The target is the crossover junction endodeoxyribonuclease RusA from Hyphomicrobiales: MLKLDLPFPPSVNGLYRNGGMKKGRHRTARYKAWVREASLCVGEVHRKAMSAYSLLIVLKRPDRRMRDLGNYEKAISDLLVSHGVVRDDSDCCSLMMKWHDAMDGAGMVSSPTGASCVVSECLVIVQQEPTDRSSLS

The starting binder is an antibody Fv: VH: QVQLVQSGAEVKKPGASVKLSCKASGYTFTSYSMNWVRQAPGQGLEWIGRINPKSGSTSYAQKFQGRATLTADESTSTAYMELSSLRSEDTAVYFCARGSDEIYDLAFAYWGQGTLVTVSS VL: DIQMTQSPSSLSASVGDRVTITCRASQSSEGFLNWYQQKPGKAPKLLIYAAAFLQSGVPSRFSGSGSGTDFTLTISSLQPEDFATYYCQQEDDGRFTFGQGTKVEIK

The predicted pose of the binder on its target:
């Protein structure tokens, strides 16, 4: 089981600009900034290349607006793949996402290297599934 | 390592109050909620309430609102539960339990050993 | 507050049996559903949190599933040390409600 504390992810609608019909989507400035900050939260201890996993994502509500919870998964899954936490997001066996307000005074956490502090607004738990979980048969 | 050590058994008469303690060690006391749960003899578990030790913020189960008071002392890393106007049905083992995560109240991963409170005439 | 109803209230099973315990909430919640094991004279022990996530140090024969109002704890191959009472717990906006418990007896 791996635990990651991340800054609040951008919505799937906020990852890329719809600019052209060609080869190019560009990452938004918000997505680039988020990836930079979130990447500081991933260390060698997390890079297990899990190949059958369950994912729990707990998000602190940033405000009172109505928000579609499912829009916040993509950035997190792509981060886990890009850092080798999991092998491929198609290997995810189950996904649970929850809104949950943090305790009053929820604090900053140190990065895995101790080089910086990150305000935790998103808890990600990655659980390795048993090999008999292969219900693909 | 996380430890929660509770105060000793209490015997009380109806109408009295009791104040139980839970001394925490092995973690940053103010970073986790502290919960209180009771269990009457032969019965199930019943959540009483929780406290955020840093802010002092509390919440209580409806049944205990007005009778239970949760407090915490940062300097001694000790949480307290006071239950007033005791009745025989308050006879139970009382547990303290810490939240599983330092930012979110997901579940209760660490429990004290329990304190028996007996209310009898 | 949400009410939690467990089924069955008790059961007897043999070592090696697959055991299934259910928990039903009176209403749906965005909060977490957790499972605890309690042996006589002991504090409860967290087994499963968020319906399906296994607590560290808990044997892999324990699993959880479910969503909405209906949840299941499964013991795939019952062991002698699994004699205990099992409780579900619903978290809802920082408030908690336990089910009434299911006693598992080993034959």
């Amino acid at each position: 089981m791996l635990k990651l504390d991340l800054p609040f992810p951008p919505s799937v609608n906020g990852l890329y600009r719809n600019g052209g019909m060609k080869k190019g989507r560009h990452r938004t400035a918000r997505y680039k900034a988020w990836v930079r900050e979130a990447s500081l939260c991933v260390g060698e201890v997390h890079r297990k290349a899990m190949s059958a996993y369950s994912l729990l994502i707990v998000l602190k509500r940033p405000d009172r607006r109505m928000r579609d919870l499912g829009n916040y998964e993509k950035a997190i899954s792509d981060l886990l793949v890009s850092h080798g936490v999991v092998r491929d997001d198609s290997d995810c066996c189950s996904l649970m996402m929850k809104w949950h307000d943090a305790m009053d005074g929820a604090g900053m956490v140190s990065s895995p290297t101790g080089a910086s502090c990150v305000v935790s607004e998103c808890l990600v738990i990655v659980q390795q599934e048993p090999t008999d979980r292969s219900s693909l048969s | 390592q996380v430890q929660l050590v509770q105060s000793g058994a209490e015997v009380k008469k109806p109408g009295a109050s009791v104040k139980l303690s839970c001394k925490a060690s092995g973690y940053t006391f103010t970073s986790y909620s502290m919960n209180w749960v009771r269990q009457a003899p032969g019965q199930g578990l019943e959540w009483i309430g929780r406290i955020n030790p840093k802010s002092g913020s509390t919440s209580y189960a409806q049944k205990f609102q007005g009778r239970a008071t949760l407090t915490a002392d940062e300097s001694t890393s000790t949480a307290y539960m006071e239950l007033s106007s005791l009745r025989s049905e308050d006879t139970a083992v009382y547990f303290c339990a810490r939240g599983s995560d330092e930012i979110y109240d997901l579940a209760f991963a660490y429990w004290g050993q329990g304190t028996l409170v007996t209310v009898s005439s | 507050d949400i009410q939690m109803t467990q089924s069955p209230s008790s059961l007897s099973a043999s070592v090696g049996d697959r055991v299934t315990i259910t928990c039903r909430a009176s209403q749906s919640s965005e909060g977490f559903l957790n499972w605890y094991q309690q042996k006589p004279g002991k504090a409860p022990k967290l087994l499963i949190y968020a319906a399906a996530f296994l607590q560290s140090g808990v044997p892999s024969r324990f699993s959880g599933s479910g969503s909405g109002t209906d949840f299941t704890l499964t013991i795939s191959s019952l062991q002698p040390e699994d004699f205990a009472t099992y409780y579900c717990q619903q978290e809802d906006d920082g408030r908690f409600t336990f089910g009434q418990g299911t006693k598992v007896e080993i034959k």

The site spans a strand surface (including target K3, L56, V58, K98, L123 and I125) and nearby loops, notably H100 to G107 and V119 to E121. At the start, CDR-H3 reaches both loops while VL covers the strands. Numbering is sequential along each chain, and "the template" means the best design so far. All structures and outcomes here are computed, with no experimental check.

## Trial 1: VH 54 and 103

If VH K54->E and I103->W are made, binding is likely to be poorer. In the template, K54 only grazes target G105, while I103 packs against target A102, V109 and S120 and makes a backbone hydrogen bond with M103. The variant cannot be placed reliably. Tryptophan may be too bulky here, or the new glutamate may be repelled by target D104.

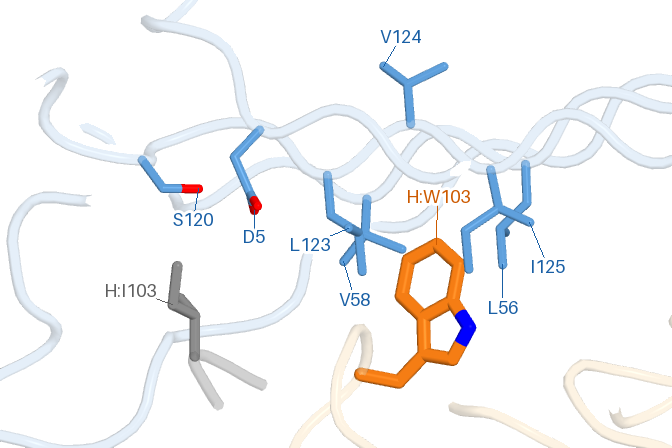
VH I103->W overlaid on the template's pose near target S120 and L123, with the old side chain gray, the new one orange and target residues blue. Dashes in these pictures mark polar contacts in a single prediction; only those that persist from model to model count as bonds in the text.

## Trial 2: VH 33 and 101, VL 53

Per the model, VH S33->G and D101->Y with VL F53->M probably impair recognition. The template's S33 rests on target M103, D101 forms a salt bridge with target K3, and F53 covers target S54 to L56, I125 and Q127. No dependable pose emerges, plausibly because a charge pair and a broad ring disappear together.

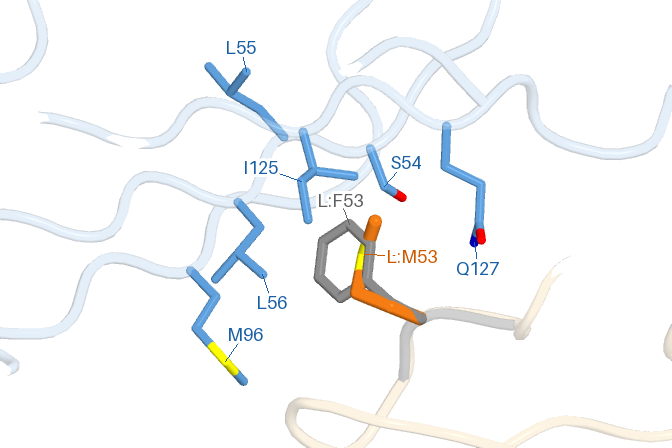
VL F53->M overlaid on the template's pose beside target L56 and I125.

## Trial 3: VH 55, VL 31 and 53

The combination of VH S55->N with VL G31->D and F53->L is predicted to hurt binding. S55 and G31 only brush target D104 and K98, respectively. With no trustworthy pose, I can only suspect F53, since leucine keeps its hydrophobicity but lacks its flat face.

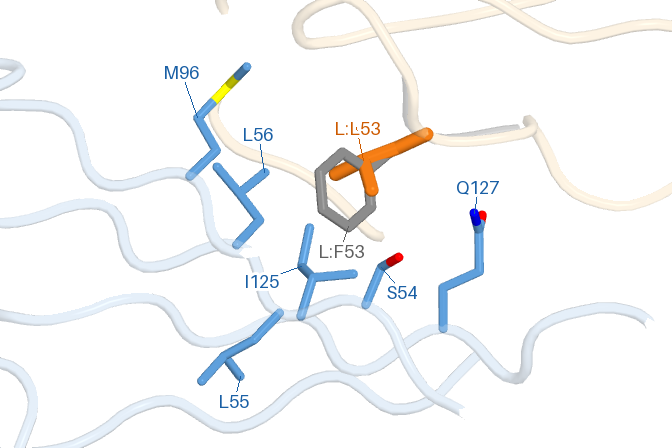
VL F53->L overlaid on the template's pose near target L55, L56 and I125.

## Trial 4: VH 106, VL 31 and 32

With VH L106->W and VL G31->N and F32->E, binding is likely to be weaker. L106 scarcely reaches target L123, whereas F32 packs against target V58 and K98. The variant's placement is uncertain. Glutamate could pair with the lysine in principle, but would cover the valine poorly.

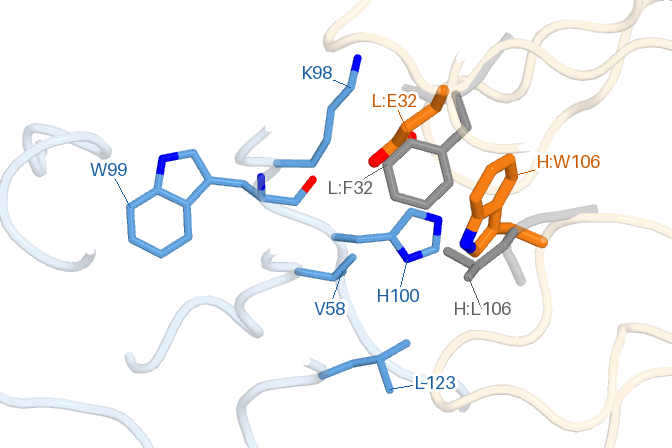
VL F32->E and VH L106->W overlaid on the template's pose near target V58, K98 and H100.

## Trial 5: VH 55 and 101, VL 53

The model suggests that VH S55->E and D101->P with VL F53->T impair recognition. Again there is no reliable pose. Proline cannot make the salt bridge to target K3, threonine is small for the patch around target L56 and I125, and glutamate adds like charge near target D104. Any of these could contribute.

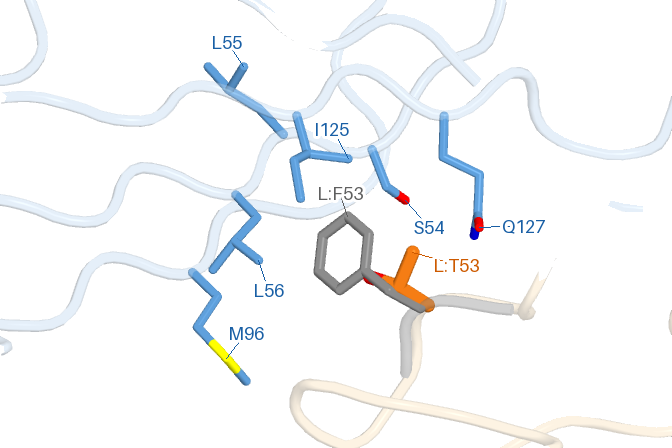
VL F53->T overlaid on the template's pose beside target L56, I125 and Q127.

## Trial 6: VH 33, 102 and 103

Together, VH S33->A, E102->P and I103->Y are predicted to help binding greatly, and this variant becomes the template. Y103 gives up isoleucine's backbone bond with target M103, packs against target A106, G107 and V109, and hydrogen bonds to the G107 backbone. Elsewhere, VH D101 gains packing with target K3, and VH L106 with target H100.

A33 has less contact with target M103 than serine had, and P102 loses glutamate's faint contacts with M103 and V109. The ring may suit this glycine-rich loop and proline may stiffen CDR-H3, but their effects cannot be separated.

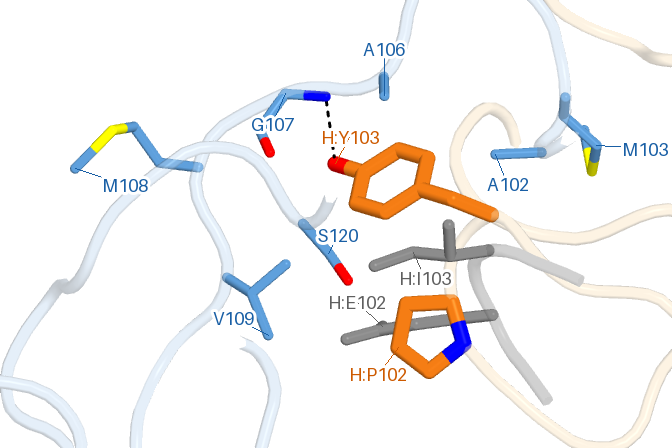
VH I103->Y and E102->P beside target M103, A106, G107 and V109.

## Trial 7: VH 106, VL 32

If VH L106->K and VL F32->Y are made, binding is likely to be much poorer. Both template residues pack against target H100, and F32 also covers L56, V58 and K98. No convincing pose is found. A charge or a hydroxyl may be costly to bury in this snug area.

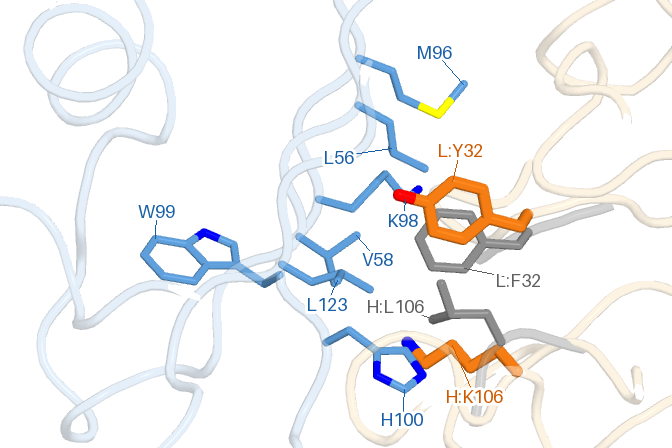
VL F32->Y and VH L106->K overlaid on the template's pose near target L56, K98 and H100.

## Trial 8: VH 33 and 55, VL 31

Per the model, VH A33->F and S55->T with VL G31->F probably leave recognition about the same, so the template stays. F33 packs more fully against target M103, and VL E91 gains a salt bridge with target K98, while T55 and F31 remain peripheral. The added contacts bring no clear benefit.

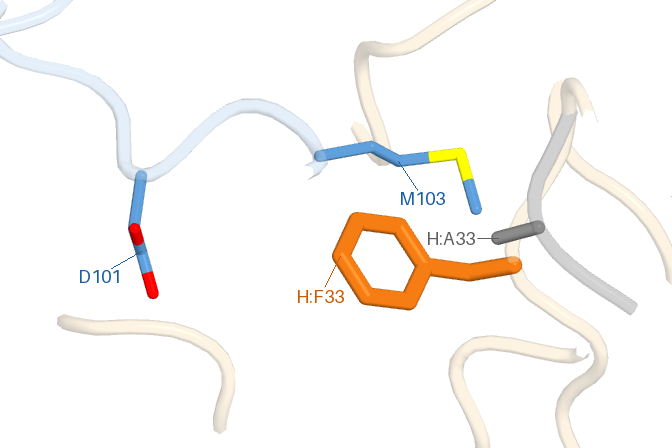
VH A33->F beside target D101 and M103.

## Trial 9: VH 103, VL 32

The VH Y103->F and VL F32->L pair is predicted to help binding, and becomes the template. F103 loses the hydrogen bond to target G107 but still packs against G107 and V109, and its backbone now bonds to target K60. The tyrosine hydroxyl therefore looks dispensable.

L32 keeps target L56 and K98 but releases V58 and H100. VH Y104 gains a hydrogen bond to target S120 and VL F53 reaches target M1. At target K98, a salt bridge from VL E91 appears and a backbone bond from VL E30 goes. Neither substitution can be credited alone.

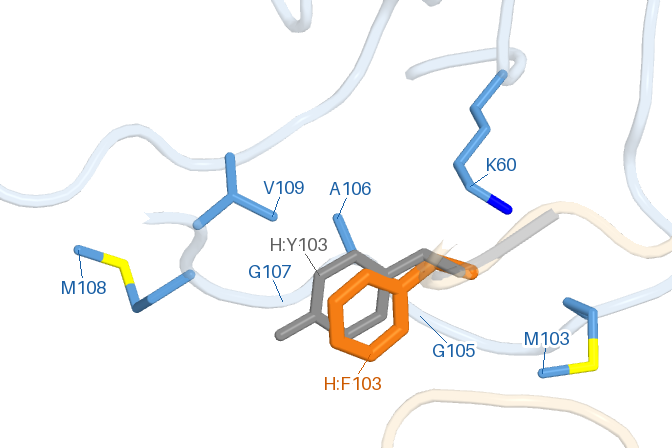
VH Y103->F near target K60, G107 and V109.

## Trial 10: VL 31 and 54

With VL G31->S and L54->K, binding is likely to be comparable, and neither is carried forward. Position 54 bonds to target Q127 through its backbone, which lysine does just as leucine did. S31 loses a marginal contact with target K98, and VL D93 stops packing against target A102, at no evident cost.

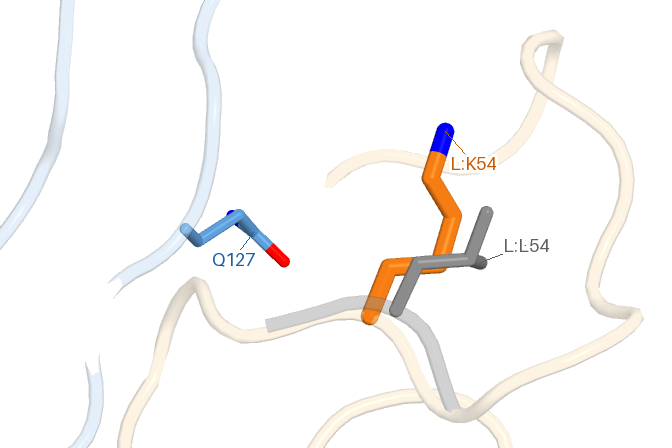
VL L54->K beside target Q127.

## Trial 11: VH 107, VL 31 and 32

Per the model, VH A107->Y with VL G31->S and L32->F probably enhances recognition, giving a new template. Alanine had no stable contact, whereas Y107 is long enough to hydrogen bond to target K3. The restored F32 adds target M96 to L56 and K98, and S31 just brushes M96.

VH P102 and F103 gain packing with target V119, and F103 with G105, although the VH Y104 bond to target S120 and the VL F53 contact with target M1 disappear. The two new rings seem the likelier contributors, but neither is tested alone.

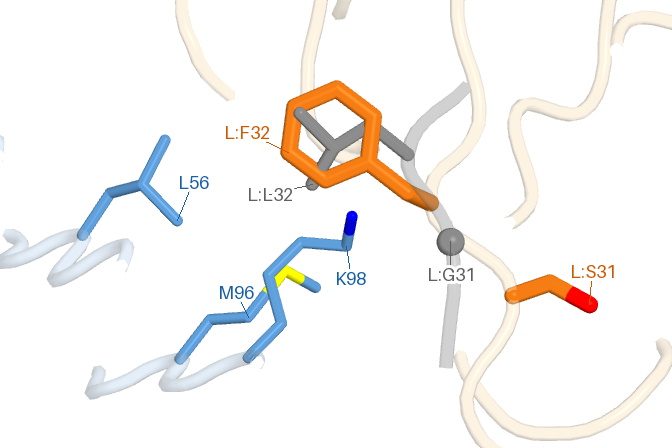
VL L32->F and G31->S beside target L56, M96 and K98.

## Trial 12: VH 105 and 106, VL 32

Combining VH D105->F and L106->I with VL F32->K is predicted to hurt binding badly. D105 hydrogen bonds to target H100 through its backbone, and L106 packs against the same histidine. The variant has no reliable pose. Reshaping CDR-H3 may disturb these contacts, while K32 would bring like charge near target K98.

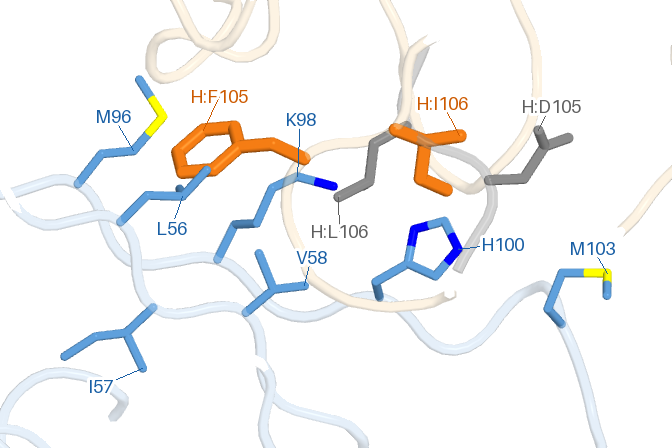
VH D105->F and L106->I overlaid on the template's pose near target V58, K98 and H100.

## Trial 13: VH 104 to 106

If VH Y104->F, D105->W and L106->A are made, binding is likely to be far poorer. Y104 packs against target V58, K60, H100 and L123 and hydrogen bonds to the C122 backbone. Phenylalanine lacks its hydroxyl, and all three substitutions alter residues touching target H100. Without a credible pose, the cause stays open.

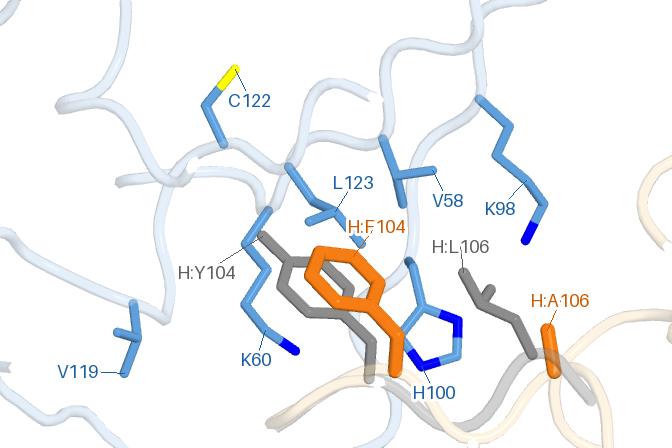
VH Y104->F and L106->A overlaid on the template's pose near target H100, C122 and L123.

## Trial 14: VH 103, VL 54

The model suggests that VH F103->L with VL L54->F impairs recognition. L103 keeps target A106, G107 and S120 and picks up E121, but loses G105 and V119, and its backbone bond moves from K60 to M103. VH P102 also loses target V119. New packing of VL F54 against target Q127 and VL F32 against target V58 apparently does not compensate.

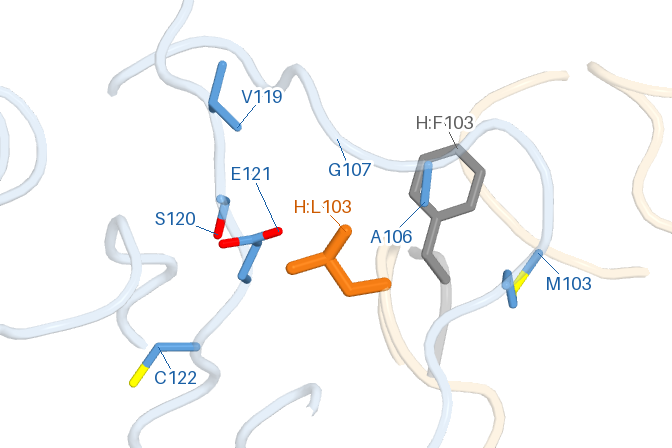
VH F103->L near target M103, G107, V119 and S120.

## Trial 15: VH 33 and 103

The reversions VH A33->S and F103->I are predicted to hurt binding severely. A33 packs against target M103 in this template, and serine loses that contact. I103 trades its backbone bond to target K60 for one to M103, and leaves V119 and S120. The pose shifts, pulling VH N52 off target M103 and D104. As with leucine, an aliphatic side chain at 103 seems a poor stand-in for the ring.

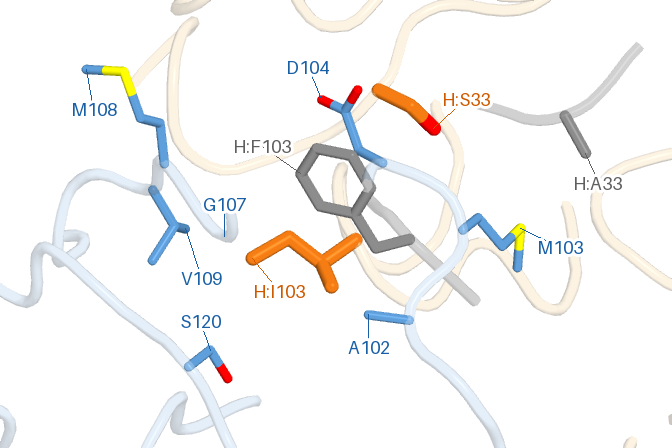
VH F103->I and A33->S near target A102, M103 and V109.

## Trial 16: VH 32 and 100

With VH Y32->F and S100->D, binding is likely to be much weaker. F32 loses a faint contact with target M103. D100 gains a backbone bond to target K3, which serine only grazed, but the pose shifts. VH D101 ends up near the like-charged target D5, while VH N52, P102 and F103 lose contacts with target M103, V119 and K60, respectively. That rearrangement may outweigh the new bond.

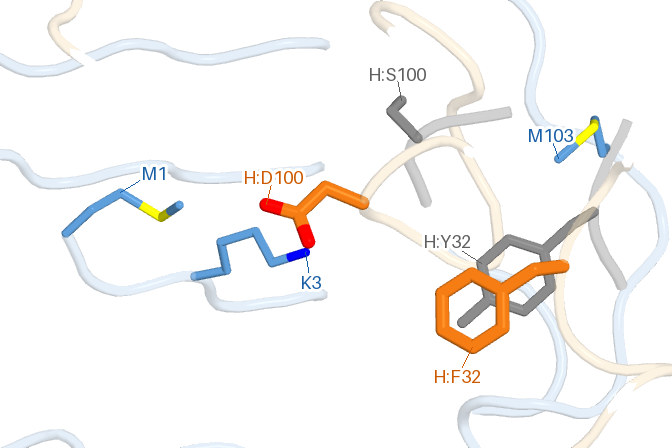
VH S100->D and Y32->F near target M1, K3 and M103.

## The final design

The best design comes from trial 11 and is predicted to bind far better than the start, with a confidently modelled interface. It carries VH S33->A, E102->P, I103->F and A107->Y, plus VL G31->S.

Its sequence is: VH: QVQLVQSGAEVKKPGASVKLSCKASGYTFTSYAMNWVRQAPGQGLEWIGRINPKSGSTSYAQKFQGRATLTADESTSTAYMELSSLRSEDTAVYFCARGSDPFYDLYFAYWGQGTLVTVSS VL: DIQMTQSPSSLSASVGDRVTITCRASQSSESFLNWYQQKPGKAPKLLIYAAAFLQSGVPSRFSGSGSGTDFTLTISSLQPEDFATYYCQQEDDGRFTFGQGTKVEIK

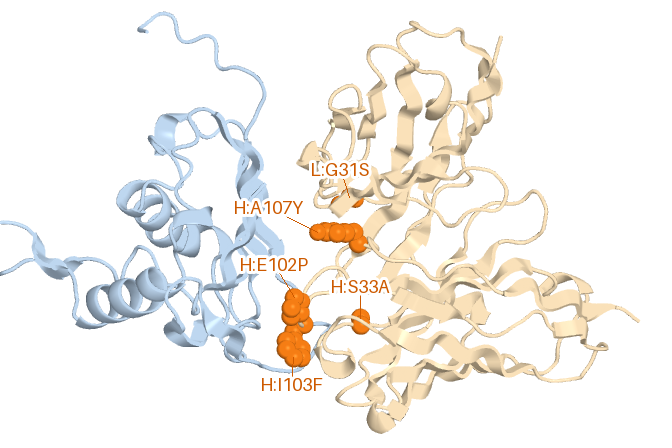
The final complex, with the target pale blue, the binder pale orange and side chains that differ from the start as orange spheres.

## What the target wants

The predictions favor a CDR-H3 with phenylalanine at VH 103, against target G105 to G107 and V119, followed by Y104, D105 and L106 around target H100. They also favor proline at VH 102, with VH D101 and Y107 as polar partners for target K3, and a nonpolar VH 33 beside N52 at target M103.

On the strands, the favored residues are VL F53 over target L56 and I125, phenylalanine or leucine at VL 32, and VL E91 pairing with target K98. VL 31 and 54 appear more tolerant.

The predictions disfavor tryptophan or aliphatic residues at VH 103, charge or a hydroxyl at VL 32, losing the VL 53 ring, replacing VH 104 to 106, and an extra acid at VH 100. Every trial combines substitutions, so these preferences are inferences from groups of changes.